Designing a minibinder against an HPF/RaiA family ribosome-associated protein

The target is a ribosome-associated protein of the HPF/RaiA family, possibly a single domain of it, and the binder is a helical miniprotein of 73 residues. All structures and binding effects described here come from computation, and none is a laboratory measurement.

Target sequence: MTPNIDADVKFDSKVLTDVAEALEPHATEMFKQRAGRWMAVVEFGHVERTEPGPDEDKNPTVKIRVTSIEVAADEVTRGRLRSVQREMYDRRTSGGTLFEHDTDEVA

Starting binder sequence: SEEKDARLEAFLNFVAAAMPEFHRLLREGKATGNFEPAKQYIAELERQAEDDDQQVIVNMLKGRLERRIAKAQ

The two are predicted to dock like this:
């Protein structure tokens, strides 16, 4: 394990052509449904990072950008992605490692 | 559990491999007018899918390909 770095993560605002095309079929619904929410699978890419100057007491930063996205187009897909999202959340909040709260006692 | 964590890990790995390769092939199809490599890759992903969650990813990519092909016609 590398040491943890307290970097601030920032999102780049550029919308790549492939991302815009993947969103296009959903744009009308997104415009119309002011309280709407969508589930998607997203890939981020590294854009740049910065280090504070030697006389600064600030965190480093890393900027990321969406490089690809696919949006759930139906209720079944949305539900399955929501379930995966919950599993990822549960894994993250289970105490810092996969094995601290799960003992493999199954035969 | 270890089995649940392994399944999640497999899902994340499946997605991480599938997304960049599918999008590369989709771009190639857009440039050449030939989407057969993307179709073949989707068929391969369908054979590889180990559970319903991985199949959801396959279905999403398949739908994306179908829309792109329809637009090109």
């Amino acid at each position: 394990m590398t040491p943890n770095i307290d970097a601030d993560v920032k999102f780049d605002s550029k919308v790549l052509t492939d991302v815009a095309e993947a969103l296009e079929p959903h744009a009308t619904e997104m415009f119309k449904q002011r309280a709407g929410r969508w589930m998607a699978v997203v890939e981020f890419g590294h854009v740049e990072r910065t280090e504070p100057g030697p006389d600064e007491d600030k965190n480093p930063t890393v900027k990321i950008r969406v490089t690809s996205i696919e949006v759930a187009a139906d209720e079944v897909t949305r539900g399955r992605l929501r379930s995966v999202q919950r599993e990822m959340y549960d894994r993250r909040t289970s105490g810092g490692t996969l094995f601290e709260h799960d003992t493999d006692e199954v035969a | 559990s270890e089995e649940k964590d392994a399944r999640l890990e497999a899902f994340l790995n499946f997605v991480a491999a599938a997304m960049p390769e599918f999008h590369r092939l989709l771009r190639e199809g857009k440039a050449t007018g030939n989407f057969e490599p993307a179709k073949q890759y989707i068929a391969e992903l369908e054979r590889q899918a180990e559970d319903d969650d991985q199949q959801v990813i396959v279905n999403m990519l398949k739908g994306r390909l179908e829309r792109r092909i329809a637009k090109a016609q």

The starting design lays its first and third helices across three areas of the target. Along the target's helical stretch from T77 to R91, binder residues L8, F11, L12 and V56 supply nonpolar contacts, while binder E9 and D53 form salt bridges with R91 and R80. At the target's strand residues, V41 and S68 to V71, sit binder M19, H23, M60, L61 and R64. Finally, binder R27, K30, R68 and K71 pair with the acidic target residues D18, E21 and E24, and binder R67 rests on nearby P25.

Each round alters the parent sequence, meaning the best design so far, and is judged against it. All substitutions are in the binder.

Round 1. Changing R to Y at position 64 is predicted to be severely damaging. In the parent, this third-helix arginine lies against target A22 and E70 and forms a salt bridge with E70. The variant has no reliable pose, so its contacts are unknown, but a rigid, neutral ring probably cannot replace a flexible cation beside that acid.

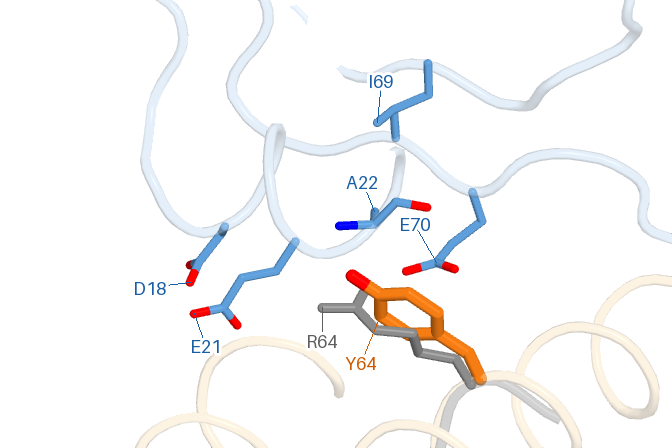
R to Y at position 64, overlaid on the parent's pose near target E21, A22 and E70, with the old side chain gray, the new one orange and target residues blue. Here and below, any dashes link polar atoms that lie close in one sampled model; a bond that most other predictions lack is treated as absent in the text.

Round 2. With D to F at position 5 and F to Y at position 22, both in the first helix, the modelled interaction gets weaker. F5 packs against target R91, which D5 only grazed, and residue 22 remains at the fringe of target E70. Meanwhile, binder M19 loses target S68 and binder D53 loses target V84. Those losses may outweigh the gain, though neither substitution can be blamed individually.

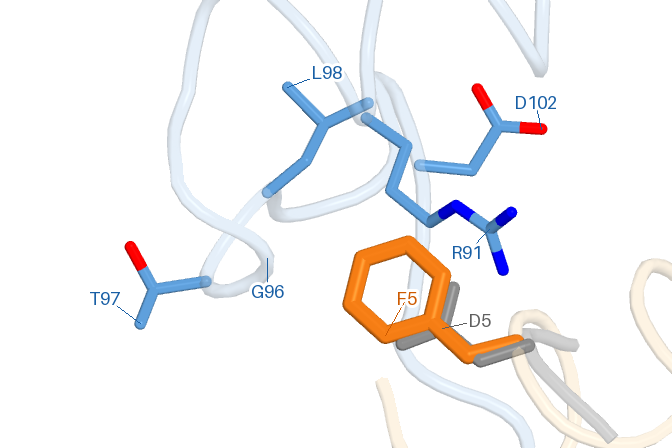
D to F at position 5, with target R91, T97 and L98.

Round 3. The substitution M to N at position 60 is predicted to destabilize the complex greatly. From the third helix, methionine reaches target E70, V71, T77 and L81, linking strand and helix. Asparagine is shorter and polar, so it probably leaves this largely nonpolar space unfilled, and no dependable binding arrangement emerges.

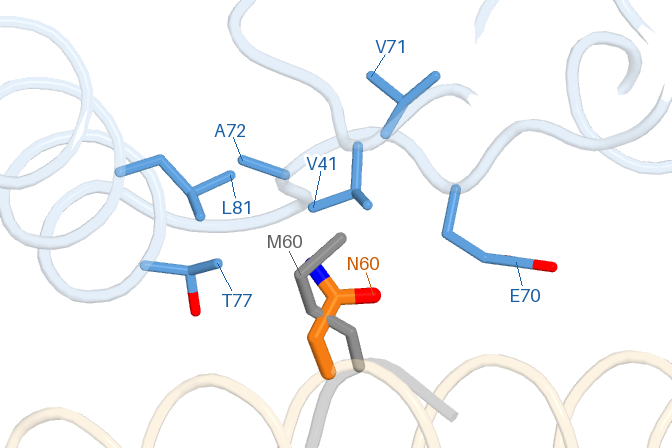
M to N at position 60, placed on the parent's pose among target E70, V71, T77 and L81.

Round 4. Replacing V with A at position 56 is predicted to be advantageous. Alanine keeps valine's contacts with target T77 and R80, while binder M60, a turn further along the third helix, trades target L81 for V41. The smaller side chain may let the helix settle more comfortably, and alanine also favors helical structure. This variant becomes the parent sequence.

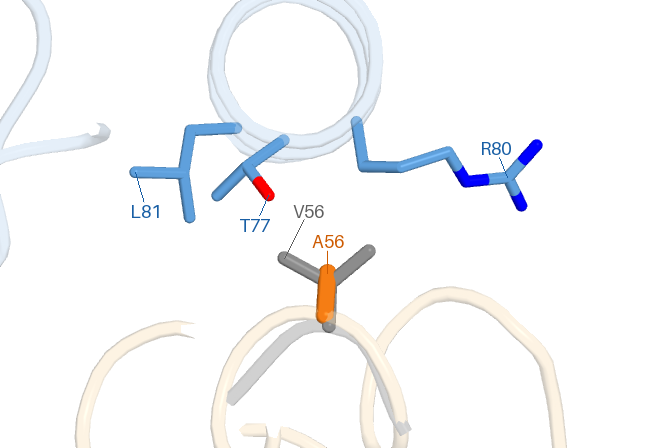
V to A at position 56, beside target T77, R80 and L81.

Round 5. On changing R to Y at position 67, the modelled interaction gets much weaker. The third-helix arginine rests on target P25, and the tyrosine variant cannot be placed with confidence. Aromatic rings often pack well against proline, so that contact does not explain the result. A56 remains the only change carried forward.

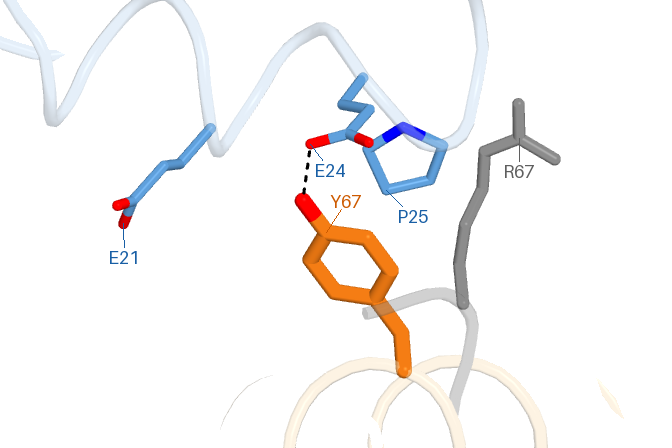
R to Y at position 67, near target E21, E24 and P25.

Round 6. Together, E to V at position 9 and A to K at position 56 are predicted to be highly damaging. Valine cannot keep the first helix's salt bridge from E9 to target R91, and lysine brings a long, positive side chain to where alanine meets target T77 and R80. Either could account for the absence of a trustworthy pose.

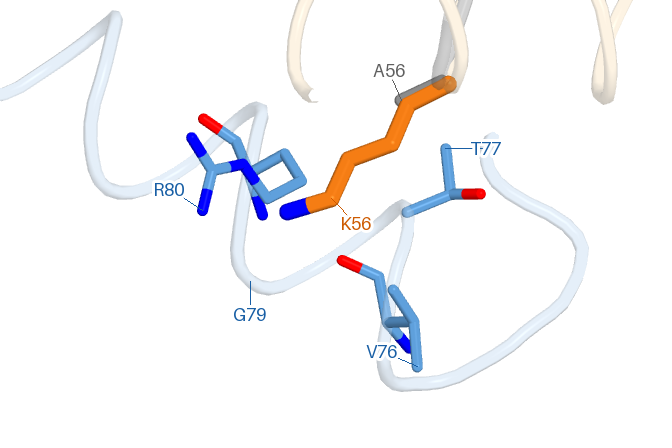
A to K at position 56, superposed on the parent's pose by target T77 and R80.

Round 7. Going from D to E at position 52 is predicted to be tolerated, with essentially no change. The aspartate in the third helix only brushes target R80, whereas the longer glutamate packs against it and forms a salt bridge. An extra ion pair may be worth little when it competes with water, and the parent is retained.

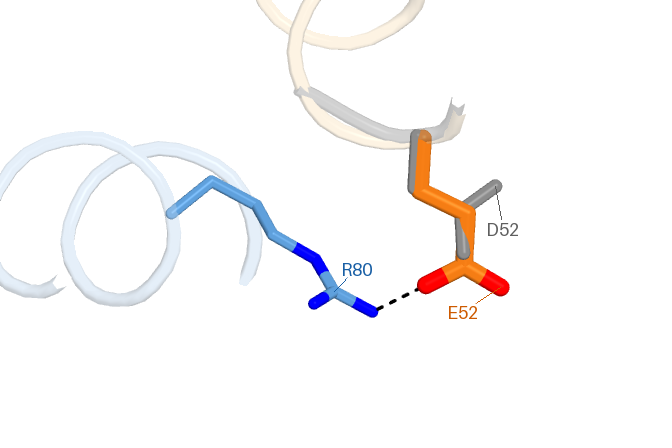
D to E at position 52, with target R80.

Round 8. A large loss of stability is predicted for L to R at position 8. This first-helix leucine packs against target E87, M88 and R91. Arginine still reaches M88 and R91 but places its positive charge near that of R91. Binder D5 gains a salt bridge to R91, while binder E9 loses its own and binder K30 loses one to target D18. Charge repulsion plausibly disturbs the seating of the helix.

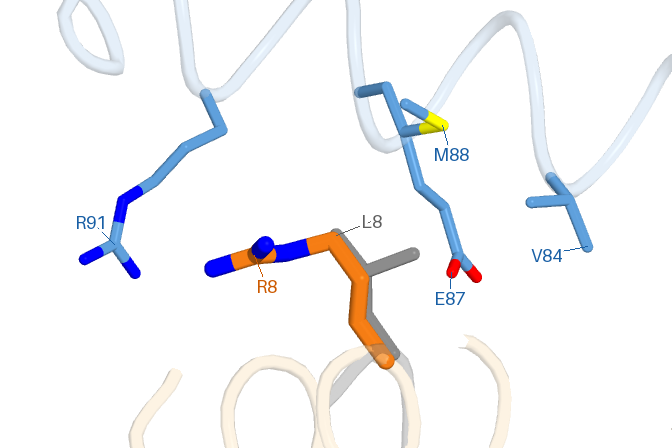
L to R at position 8, among target V84, E87, M88 and R91.

Round 9. Substituting Y for L at position 61 is predicted to destabilize the complex severely. Leucine, in the third helix, lies against target E70, at the strand that several binder residues share. The variant yields no convincing pose, perhaps because the larger ring crowds this area.

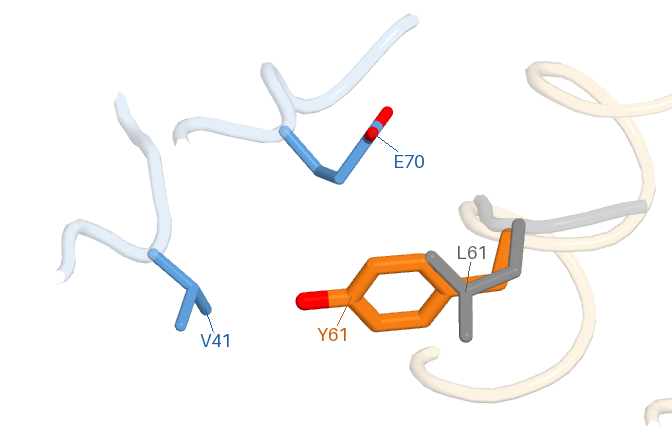
L to Y at position 61, laid onto the parent's pose near target V41 and E70.

Round 10. The charge reversal E to R at position 2 leaves the modelled interaction about as strong as before. At the start of the first helix, neither side chain makes lasting contact with the target, which probably explains the indifference. Binder H23 loses its packing on target S68 at no evident cost. The substitution is not kept.

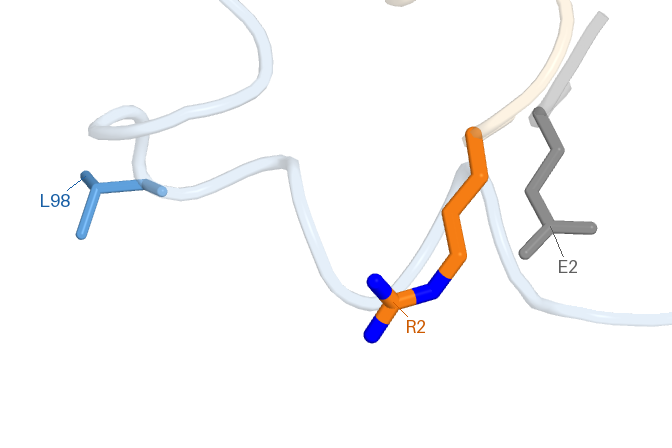
E to R at position 2, with target L98.

Round 11. The charge reversal K to E at position 30 is predicted to be damaging. In the parent, this first-helix lysine forms salt bridges with target D18 and E21. Glutamate gives up both and sets a negative charge near E21, the likely cause of the decline. The contact between binder H23 and target S68 also disappears, but that was harmless in round 10.

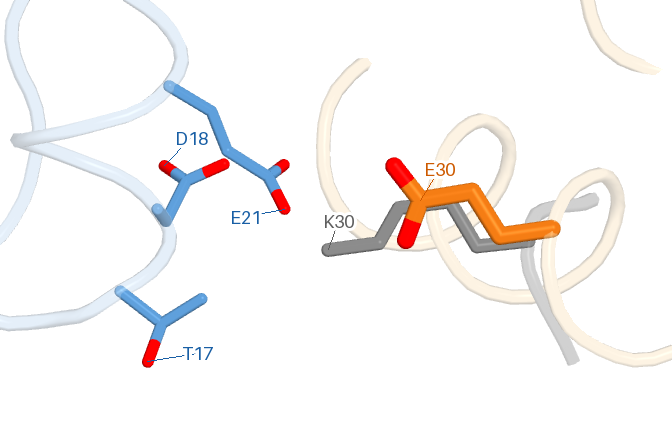
K to E at position 30, facing target T17, D18 and E21.

Round 12. With K to Y at position 30, the modelled interaction gets far weaker. Tyrosine also forfeits the salt bridges to target D18 and E21, and the binder no longer finds a reliable position. Because this neutral ring fares worse than glutamate did, shape or bulk probably matters alongside charge.

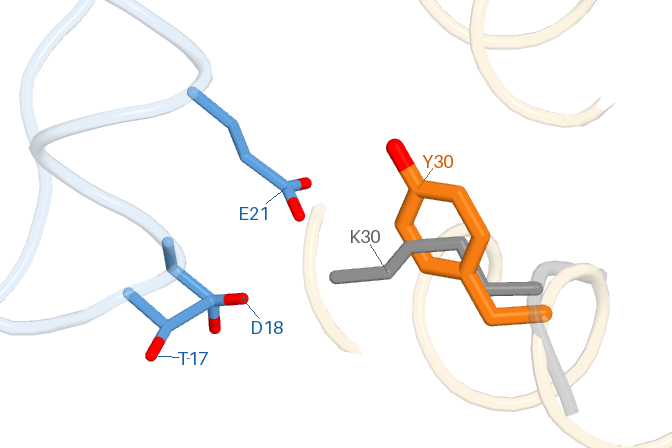
K to Y at position 30, overlaid on the parent's pose by target T17, D18 and E21.

Round 13. Changing F to K at position 11 is predicted to be strongly destabilizing. Phenylalanine extends from the first helix to cover target V84, a natural hydrophobic pairing. Lysine would put a charge against that nonpolar surface, which may be why the complex cannot be modelled with confidence.

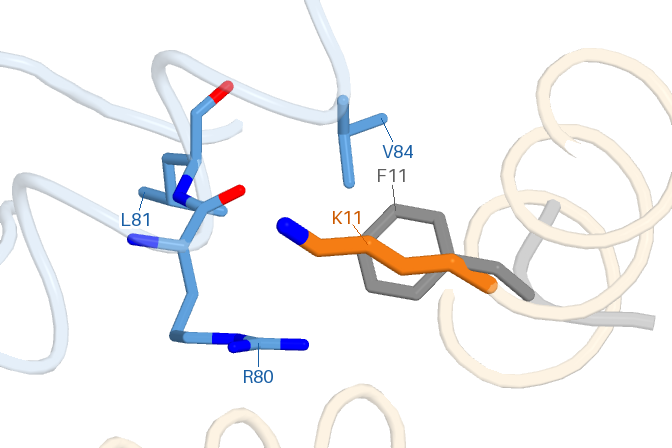
F to K at position 11, placed on the parent's pose near target R80, L81 and V84.

Round 14. The pair N to D at position 59 and R to Y at position 67, both in the third helix, is predicted to stabilize the complex. D59 grazes target T77, where asparagine had no steady partner, and Y67 packs on target E24 as well as P25. Binder M60 gains target A72, while binder L12 leaves target M88, R27 stops packing on target D18, and K30 loses its bridge to D18. The same tyrosine alone was highly unfavorable in round 5, so D59 changes the outcome, although its faint contact does not explain how. Both substitutions enter the parent sequence.

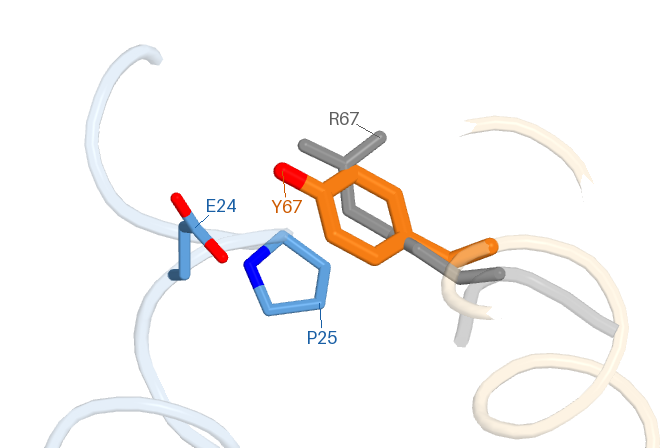
R to Y at position 67, against target E24 and P25.

Round 15. Combining K to F at position 30 with R to I at position 64 is predicted to be very damaging. The parent's salt bridges from K30 to target E21 and from R64 to target E70 become impossible, and no credible pose results. The effects cannot be separated, but earlier rounds suggest that each position prefers its flexible, basic side chain.

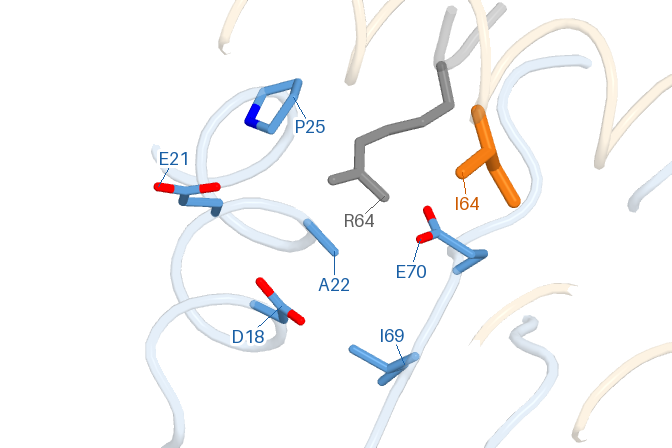
R to I at position 64, near target E21, A22 and E70.

Round 16. The modelled interaction weakens sharply with F to K at position 11 and M to Q at position 19. In the parent, F11 covers target V84, and M19 spreads across target V41, S68, I69 and E70. Both replacements make the first helix more polar, and the pose becomes uncertain. K11 alone was enough for that in round 13, so the effect of Q19 remains unknown.

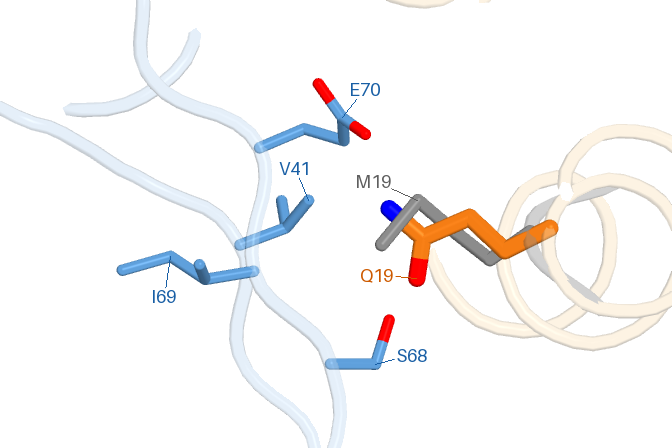
M to Q at position 19, superposed on the parent's pose over target V41, S68, I69 and E70.

Round 17. Together, D to I at position 53 and D to V at position 59 are predicted to be tolerated, with no real gain. I53 keeps the contact with target V84 but gives up the salt bridge to R80, V59 skims target D74 and T77, and binder A56 loses T77. Neither aspartate seems essential, perhaps in part because binder D52 also pairs with R80 in this parent. The parent stays unchanged.

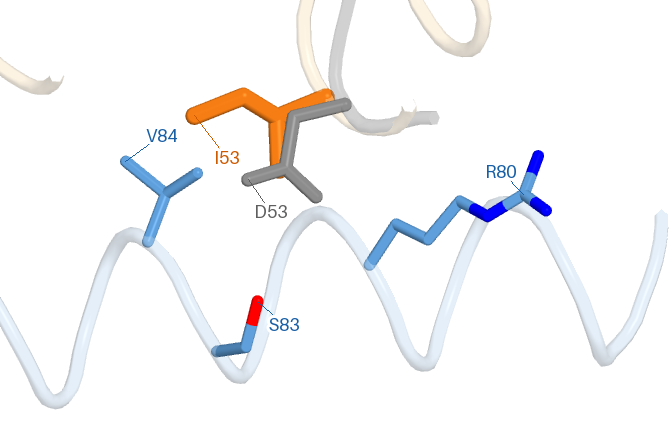
D to I at position 53, beside target R80, S83 and V84.

Round 18. Little difference in stability is predicted for D to E at position 52 with D to S at position 53. E52 preserves the packing and salt bridge that D52 makes with target R80. The small S53 loses its bridge and only skirts target R80 and V84, while binder L8 picks up target R91. One acid beside R80 may be enough, and neither substitution is adopted.

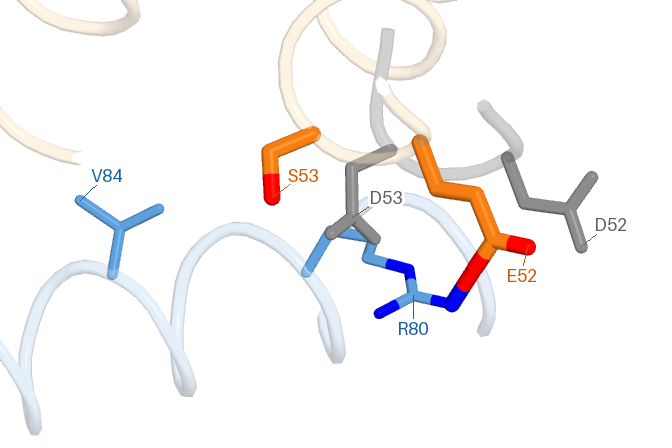
D to E at position 52 and D to S at position 53, with target R80 and V84.

Round 19. Introducing E to W at position 9 and A to H at position 56 is predicted to destabilize the complex profoundly. Tryptophan removes the salt bridge to target R91, and histidine puts a ring where a methyl group meets target T77 and R80. No reliable pose is found. As in round 6, lost charge pairing and crowding are both plausible causes.

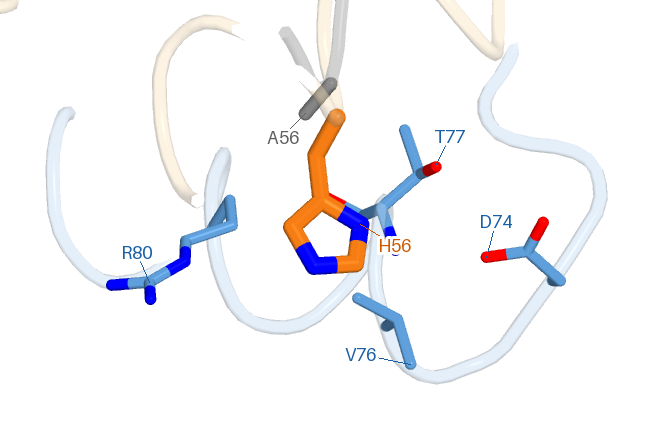
A to H at position 56, laid onto the parent's pose near target V76, T77 and R80.

The best design overall is the one from round 14, carrying V to A at position 56, N to D at position 59 and R to Y at position 67. Its interface is modelled with confidence, and it is predicted to bind better than the starting design.

Final binder sequence: SEEKDARLEAFLNFVAAAMPEFHRLLREGKATGNFEPAKQYIAELERQAEDDDQQAIVDMLKGRLEYRIAKAQ

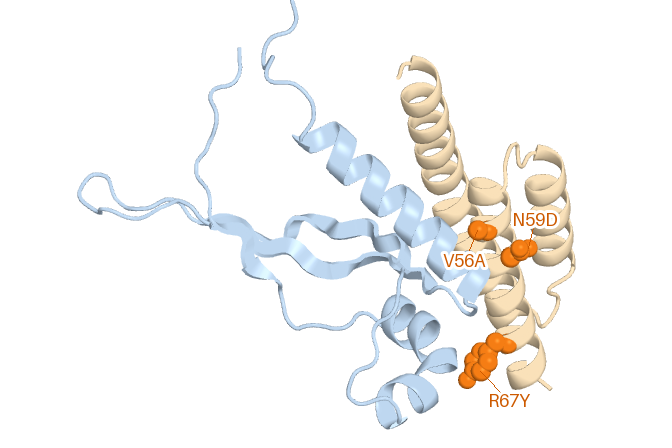
The whole final complex, with the target pale blue, the binder pale orange and the side chains that differ from the start as orange spheres.

For this target, the predictions favor a nonpolar center flanked by complementary charges. The center is carried by binder L8 on target M88, F11 on V84, M60 between the target's strand and T77, and L61 against E70. Binder M19 also covers the strands, though it is never varied alone. Around these, the predictions favor long, basic side chains at binder position 64, for target E70, and position 30, for target E21. Small alanine is preferred to valine at position 56, and keeping binder E9 opposite target R91 is prudent, although it is only ever changed together with position 56.

Tyrosine at binder position 67 suits target E24 and P25 in the models, but only with an accompanying change at position 59. Positions 2, 52 and 53 appear permissive, with the caveat that every variant keeps an acid near target R80. The predictions argue against positive charge at positions 8 and 11, a short polar residue at 60, an acid at 30, and aromatic rings at 30, 61 and 64, with bulk at 56 also suspect.